Biochemist: The target is a bacterial TipAS antibiotic-recognition domain-containing protein: MNFEKEVKERWGNTEAYAEFNEKTKDYSKERFADINAGLEYIFRDFAELMQSGAEPISAEAQALVKKLQEYITENYYTCTDEILKGLGQMYVADDRLKDNIDKYADGTAEFVSKAIRIYCE

The starting nanobody, numbered sequentially along its chain, is: ELQLVESGGGLVQAGGSLTVSCAASGRLDANFVMGWSRQAPGKERELVAVISSNGITYYADTVKGRFTISRDNAKNTLYLQMNSLKPEDTAMYYCAAINMYIMVPAYWGQGTQVTVSG

The predicted pose of the binder on its target:
């Protein structure tokens, strides 16, 4: 819902953006492709979990949110709960991003957003 | 394979205007949006403007009201129109594809130089 706010908080003189630049300054194109692909697999895992009948509050969904947070932290920048909460809101706020996440299964973006909200409470 | 090529940079006098362009070739997945960043000599790269898939824009405070980001989906081309240019706008301007899952750039072009004199 708040695309402008989220962009400003992530990129407007933020520590996360500075950390990202420093951490990735020596990454090859191949390294970026690999870590970006791994990120896509996590969203695929969310869709599969949802299709199996799991709820966003389930232990399995919450573990997958933790995996997402740790993956971002390891590969990109320190993903605090506040950052993660903002990302979860963005996944359903932009229609093209929502539709892209839903390529794995209808409703995946909403499922991920809700699981993140629960995790960050 | 996504390739981003910036063009349109040059020398312009303070108070002038310039438009830079970014031609994207290859496939850009829907989880990416386009933006402009810049790096002035001796400074960190800074985000200048972003445009969402829905056309919602963000501008850095230092350029708000002077710069306009736009895109032509048919040409797969991104524009940054820069008005009322100041010497402090002198920088290498980079087109970027931003990974929206994590809200950081994942691809950059080689940049186009903008120099504002006077």
């Amino acid at each position: 819902m708040n695309f402008e706010k989220e962009v400003k908080e992530r990129w407007g003189n933020t520590e996360a953006y500075a950390e990202f630049n420093e951490k990735t300054k020596d990454y090859s194109k191949e390294r970026f492709a690999d870590i970006n692909a791994g990120l896509e697999y996590i969203f695929r895992d969310f869709a599969e979990l949802m299709q199996s009948g799991a709820e966003p509050i389930s232990a399995e969904a919450q573990a997958l949110v933790k995996k997402l947070q740790e993956y971002i932290t390891e590969n990109y920048y320190t993903c605090t709960d506040e950052i993660l909460k903002g990302l979860g809101q963005m996944y359903v706020a932009d229609d093209r991003l929502k539709d892209n996440i839903d390529k794995y299964a209808d409703g995946t973006a909403e499922f991920v957003s809700k699981a993140i909200r629960i995790y960050c409470e | 394979e996504l390739q981003l090529v910036e063009s349109g940079g040059g020398l312009v006098q303070a108070g002038g205007s310039l438009t830079v362009s970014c031609a994207a070739s290859g496939r850009l997945d829907a989880n990416f949006v386009m933006g402009w960043s810049r790096q002035a000599p001796g400074k960190e790269r800074e985000l200048v403007a972003v445009i969402s898939s829905n056309g919602i824009t963000y501008y850095a405070d230092t350029v708000k009201g002077r710069f306009t980001i736009s895109r032509d989906n048919a040409k797969n081309t991104l524009y940054l129109q820069m008005n009322s240019l100041k010497p402090e706008d002198t920088a290498m301007y980079y087109c970027a594809a931003i990974n929206m899952y994590i809200m950081v750039p994942a691809y950059w072009g080689q940049g186009t130089q903008v120099t504002v004199s006077g």

Structural biologist: All structures and mutation effects here are computed predictions, not measurements.

Biochemist: Will the target be bound less tightly after the binder mutations V50->A, Y58->T and P105->L?

Structural biologist: Yes, less tightly, by prediction. Beforehand, V50 rests on target F3 and W11, Y58 on target V7 and K8, and P105 on target W11, Y17 and F20. The variant can't be placed reliably, so a poorer fit there is only an inference. The start remains the reference, our best design so far.

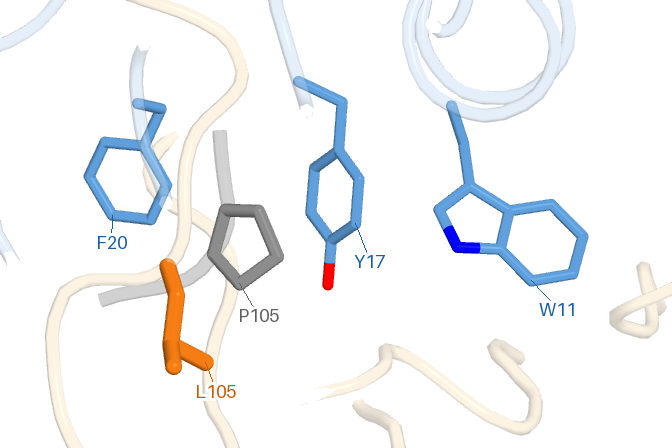
P105->L beside target W11, Y17 and F20, with the old side chain gray, the new one orange and target residues blue. Throughout, dashed lines are the polar contacts of just the one model drawn; only those that persist from model to model count as bonds in the text.

Biochemist: What happens to binding when the binder carries I102->V and V104->W in CDR3?

Structural biologist: Predicted binding stays about level. V102 keeps isoleucine's contacts with target I72 and Y76 and its backbone hydrogen bond to Y77, and adds L39. W104 spreads beyond target F20 and Y77 to R10, W11, A16, Y17 and Y76. The contacts don't explain why this brings no gain, and neither mutation is kept.

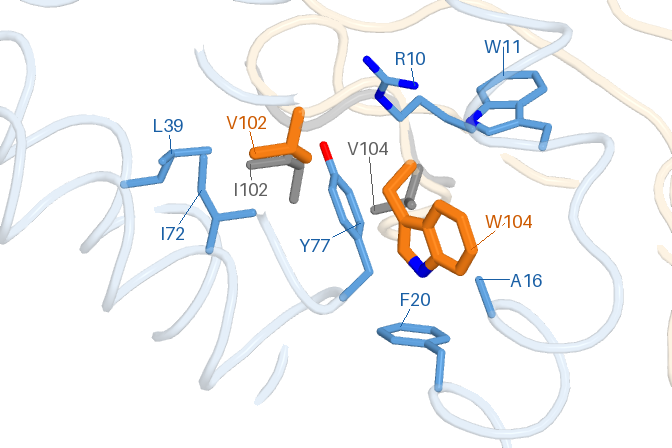
V104->W and I102->V among target R10, W11, F20, L39, I72 and Y77.

Biochemist: Is the variant with V50->Y, N54->D and P105->A an improvement or a regression?

Structural biologist: A predicted regression, so the reference stands. Its pose is uncertain. Tyrosine may crowd target F3 and W11, while alanine gives up proline's rigid ring against the target's aromatics. Binder N54 only grazes target D95, but aspartate there could be repelled.

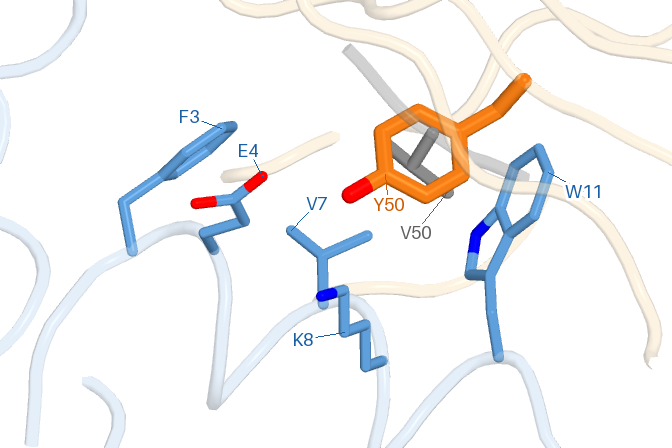
V50->Y near target F3, E4, V7, K8 and W11.

Biochemist: Is it true that N54->Y, T57->R and P105->E would leave binding unaffected?

Structural biologist: No, predicted binding drops sharply, and they are discarded. No dependable pose emerges. Binder N54 and T57 hardly reach the target, so a charge at 105, facing aromatic rings, is a plausible cause. Still, none of these steps changes P105 alone.

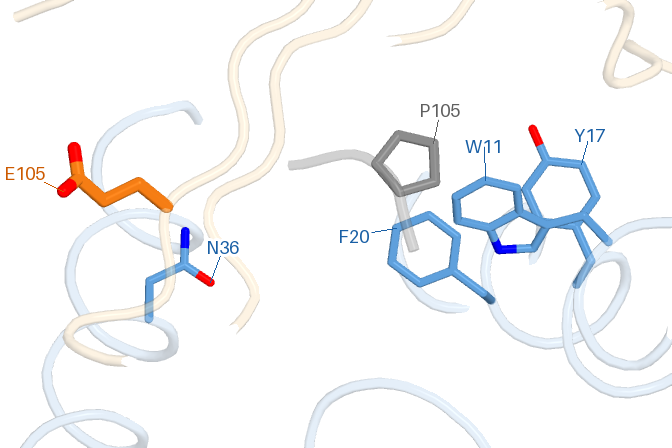
P105->E, laid onto the reference's pose, with target W11, Y17, F20 and N36.

Biochemist: Does N31->Q make the binder bind better?

Structural biologist: No, modelled binding stays about the same. This CDR1 asparagine skims target E40, L97 and N100, and the longer glutamine hydrogen-bonds to E40 and N100. Those bonds may merely replace bonds to water. The reference keeps N31.

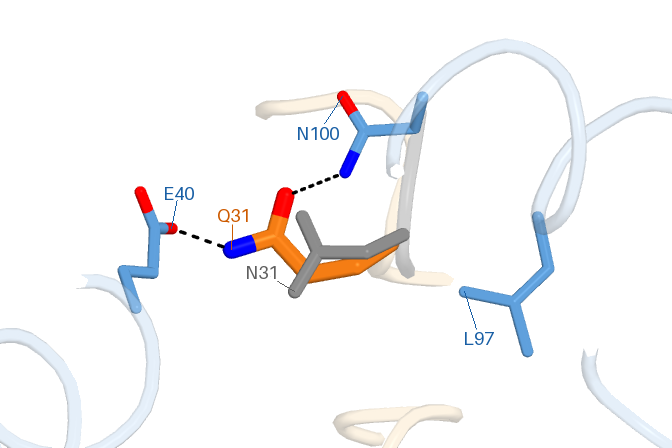
N31->Q with target E40, L97 and N100.

Biochemist: Will the target be bound less tightly after Y58->W?

Structural biologist: No, about equally tightly in the prediction. This CDR2 ring shifts from target V7 and K8 to E4 and V7, apparently an even trade. Either aromatic seems to serve, and Y58 stays.

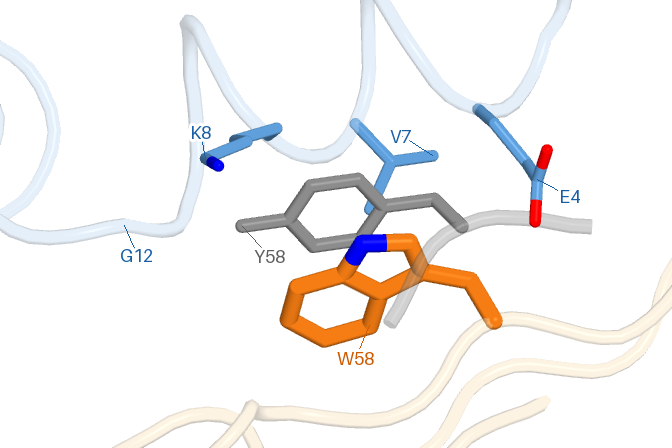
Y58->W alongside target E4, V7, K8 and G12.

Biochemist: What happens with Y58->N and I102->Y?

Structural biologist: Binding is expected to deteriorate greatly, so both are dropped. Without a trustworthy pose, I can only infer that asparagine covers target V7 and K8 poorly, or that tyrosine overfills the space beside target I72 and Y76.

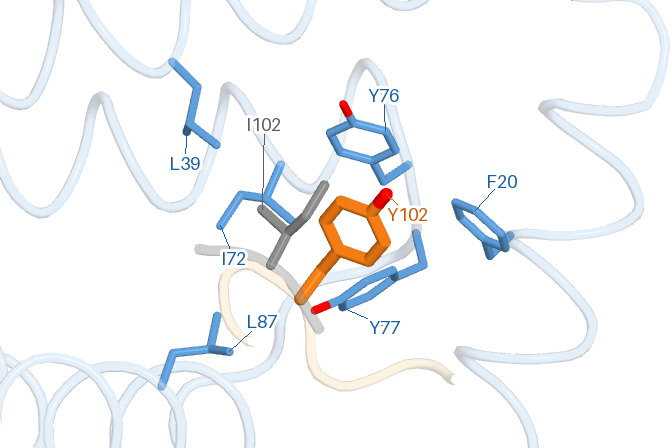
I102->Y among target F20, L39, I72, Y76, Y77 and L87.

Biochemist: Is Y101->L with I102->V an improvement or a regression?

Structural biologist: A predicted improvement, and it becomes the reference. Binder L101 loses tyrosine's hydrogen bonds to target E40 and N100, but nestles among target L39, F43, Y91, L97 and I101 and keeps the backbone bond to Y91. Such a greasy pocket may suit a wholly nonpolar side chain. V102 again adds target L39. Elsewhere, binder N99 gains a hydrogen bond to target N36, while binder D29 nears the like-charged target E40. The step doesn't separate the two mutations.

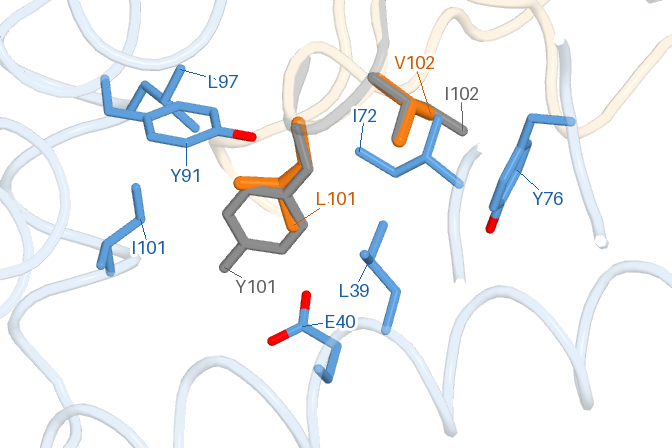
Y101->L and I102->V with target L39, E40, I72, Y76, Y91, L97 and I101.

Biochemist: Would S52->T, S53->Q and A106->V leave binding unaffected?

Structural biologist: No, computed binding rises, and all three enter the reference. T52 sits on target F3 as serine does. Q53 keeps the contact with target R96 and adds a hydrogen bond, fitting for an amide beside arginine. V106 leans on target F32, which alanine scarcely reaches. Binder Y58 and M100 also gain target W11, though V50 loses target F3 and L101 loses target L97. No single mutation can take the credit.

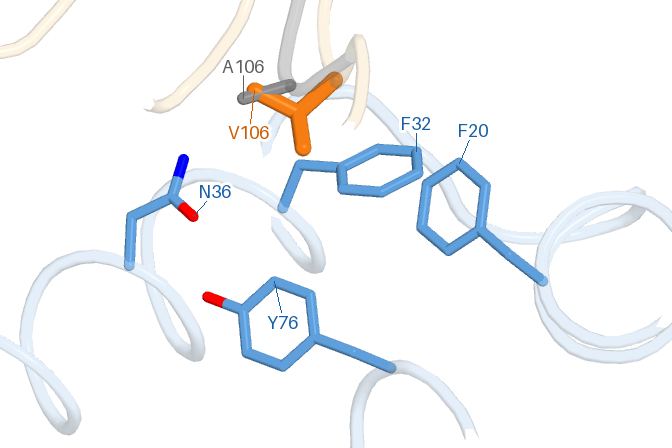
A106->V near target F20, F32, N36 and Y76.

Biochemist: Does V106->T make it bind better?

Structural biologist: Yes, predicted binding goes up. Threonine has valine's branched shape and still lies against target F32, but it also contacts target N36 and hydrogen-bonds to it. Having both a methyl and a hydroxyl probably suits this half-aromatic, half-polar spot. T106 is carried forward.

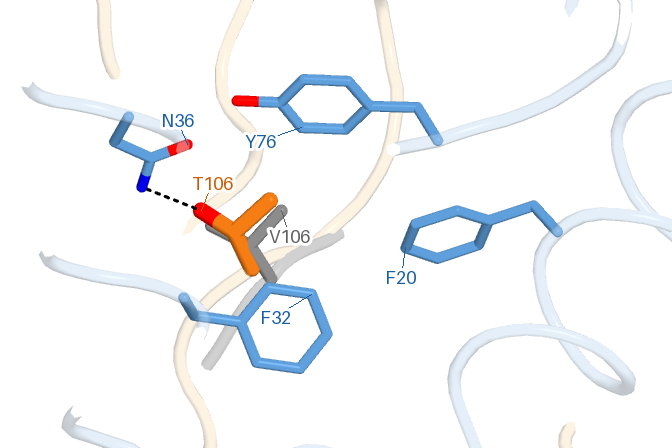
V106->T near target F20, F32, N36 and Y76.

Biochemist: Will the target be bound less tightly after D29->N, I98->L and Y107->V?

Structural biologist: Yes, far less tightly, by prediction, so none is kept. N29 removes the like charge near target E40, L98 still meets target W11, and V107 loses tyrosine's faint touch on target A33 and N36. Among other shifts, binder Y58 loses its packing on target W11 and its hydrogen bond to that residue's backbone. A disturbed fit around W11 may be responsible.

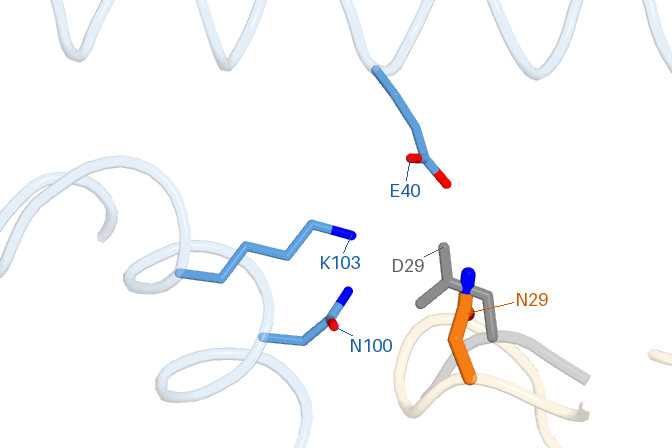
D29->N with target E40, N100 and K103.

Biochemist: What happens when the binder carries M100->L and T106->A?

Structural biologist: Modelled binding deteriorates steeply, and the reference holds. L100 touches the same target residues as methionine, F3, W11 and L97, though its branched shape could fit differently. A106 loses the hydrogen bond to target N36 and most contact with F32, and binder V102 stops packing against target Y77. The visible losses point toward 106 without clearing L100.

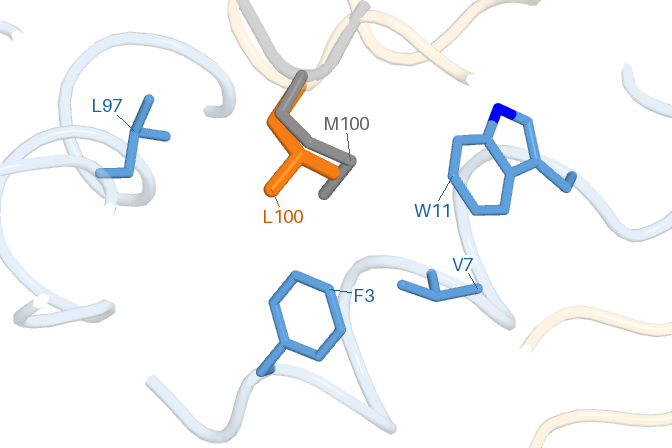
M100->L among target F3, V7, W11 and L97.

Biochemist: Is V102->L an improvement or a regression over the reference?

Structural biologist: A large predicted regression, so V102 stays. Leucine retains target L39, I72 and Y76 and the backbone bond to Y77, but no longer packs against Y77. Binder N99 also loses its hydrogen bond to target N36, and T106 its packing there. Valine and isoleucine both branch next to the backbone, whereas leucine branches farther out and may nudge the loop aside.

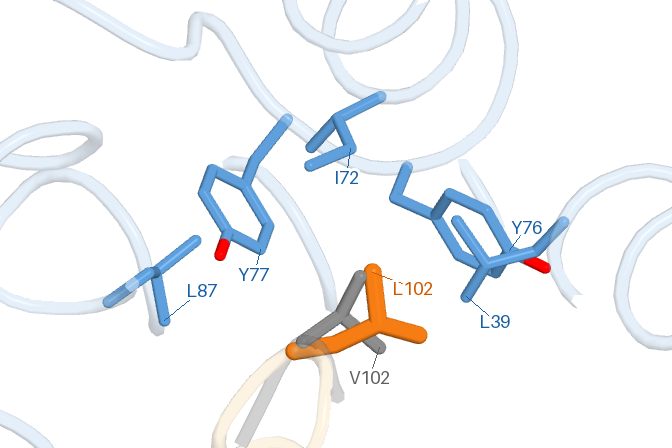
V102->L among target L39, I72, Y76, Y77 and L87.

Biochemist: Is it true that D29->N alone would leave binding unaffected?

Structural biologist: Yes, essentially unaffected in the prediction, and D29 remains. A hydrogen bond to target E40 replaces the like-charge pairing, perhaps too exposed to water to matter. This suggests that the earlier drop involving D29->N comes from I98->L, Y107->V or the combination.

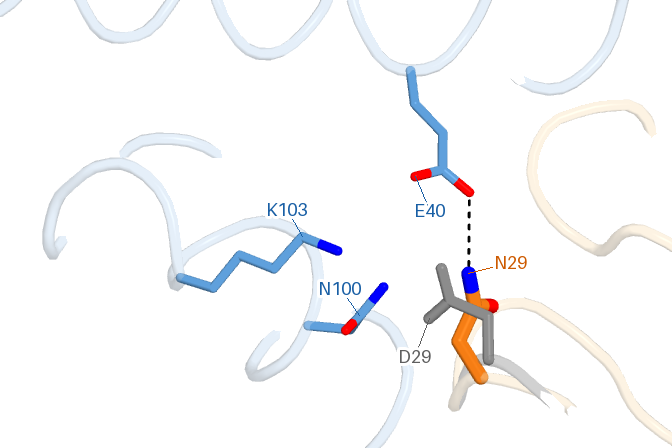
D29->N beside target E40, N100 and K103.

Biochemist: Do Q53->S and T106->S make it bind better?

Structural biologist: No, expected binding stays about the same, and neither is adopted. S53 still touches target R96 but without the hydrogen bond, so that bond looks dispensable. S106 packs less against target N36 yet keeps the hydrogen bond to it and the F32 contact, consistent with the hydroxyl being what matters.

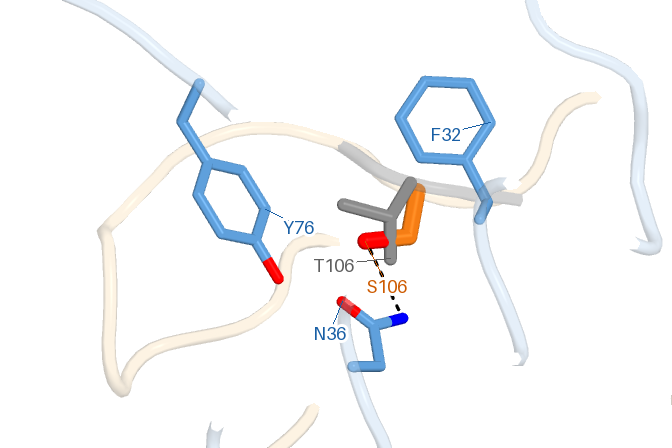
T106->S with target F32, N36 and Y76.

Biochemist: Will the target be bound less tightly after I56->Q, L101->G and V104->I?

Structural biologist: Yes, the predicted grip is far weaker, and they are set aside. G101 keeps the backbone bond to target Y91 but leaves the hydrophobic pocket empty. Q56 only brushes target F3, whereas isoleucine covers F3 and E4. I104 matches valine's contacts with target Y17, F20 and Y77. Elsewhere, some contacts with target W11 and N21 vanish, while binder D61 gains a salt bridge to target K8. The empty pocket is the likeliest cause, though it isn't isolated.

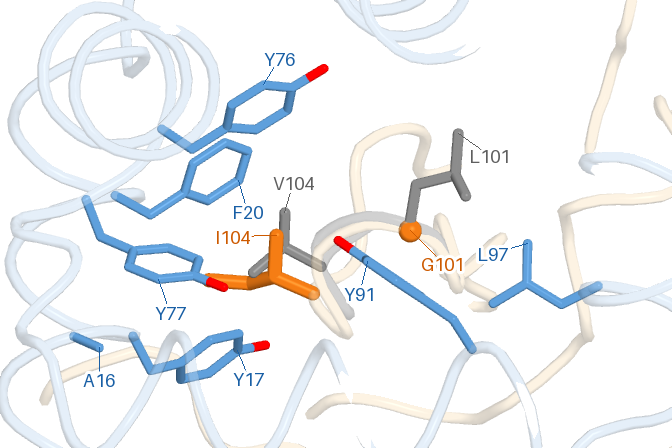
L101->G and V104->I with target Y17, F20, Y76, Y77, Y91 and L97.

Biochemist: Which design is best overall?

Structural biologist: The one carrying S52->T, S53->Q, Y101->L, I102->V and A106->T, predicted to bind far better than the start: ELQLVESGGGLVQAGGSLTVSCAASGRLDANFVMGWSRQAPGKERELVAVITQNGITYYADTVKGRFTISRDNAKNTLYLQMNSLKPEDTAMYYCAAINMLVMVPTYWGQGTQVTVSG

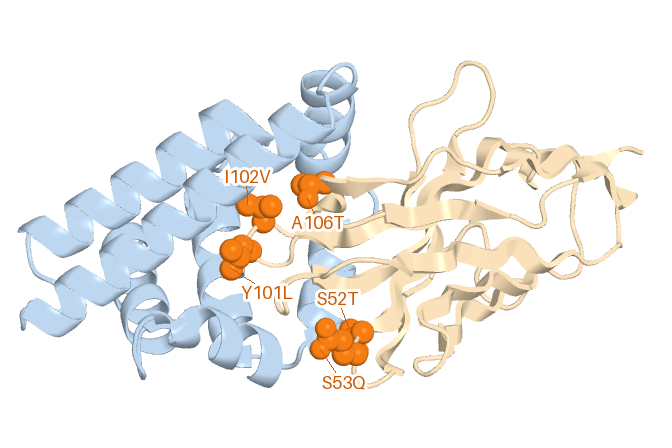
The whole final complex, with the target pale blue, the binder pale orange and side chains that differ from the start as orange spheres.

Biochemist: What does this target want from a binder?

Structural biologist: The predictions favor a closely fitted, mostly hydrophobic CDR3. That means leucine at 101 in the pocket of target L39, F43, Y91, L97 and I101, and a compact, beta-branched residue such as valine at 102. The backbone from 101 to 103 hydrogen-bonds to target Y91, Y77 and W11. Position 106 does best with a small hydroxyl side chain, threonine or serine, against target F32 and N36.

They also favor keeping nonpolar cover over target F3, W11 and Y17, supplied by binder V50, I56, I98, M100, M103, P105 and an aromatic at 58, although that evidence comes mostly from contacts and combined mutations. Avoid leucine at 102, and probably tyrosine there, glycine at 101, alanine at 106 and replacing P105. Extra hydrogen bonds from binder positions 29 and 31 bring no clear predicted gain.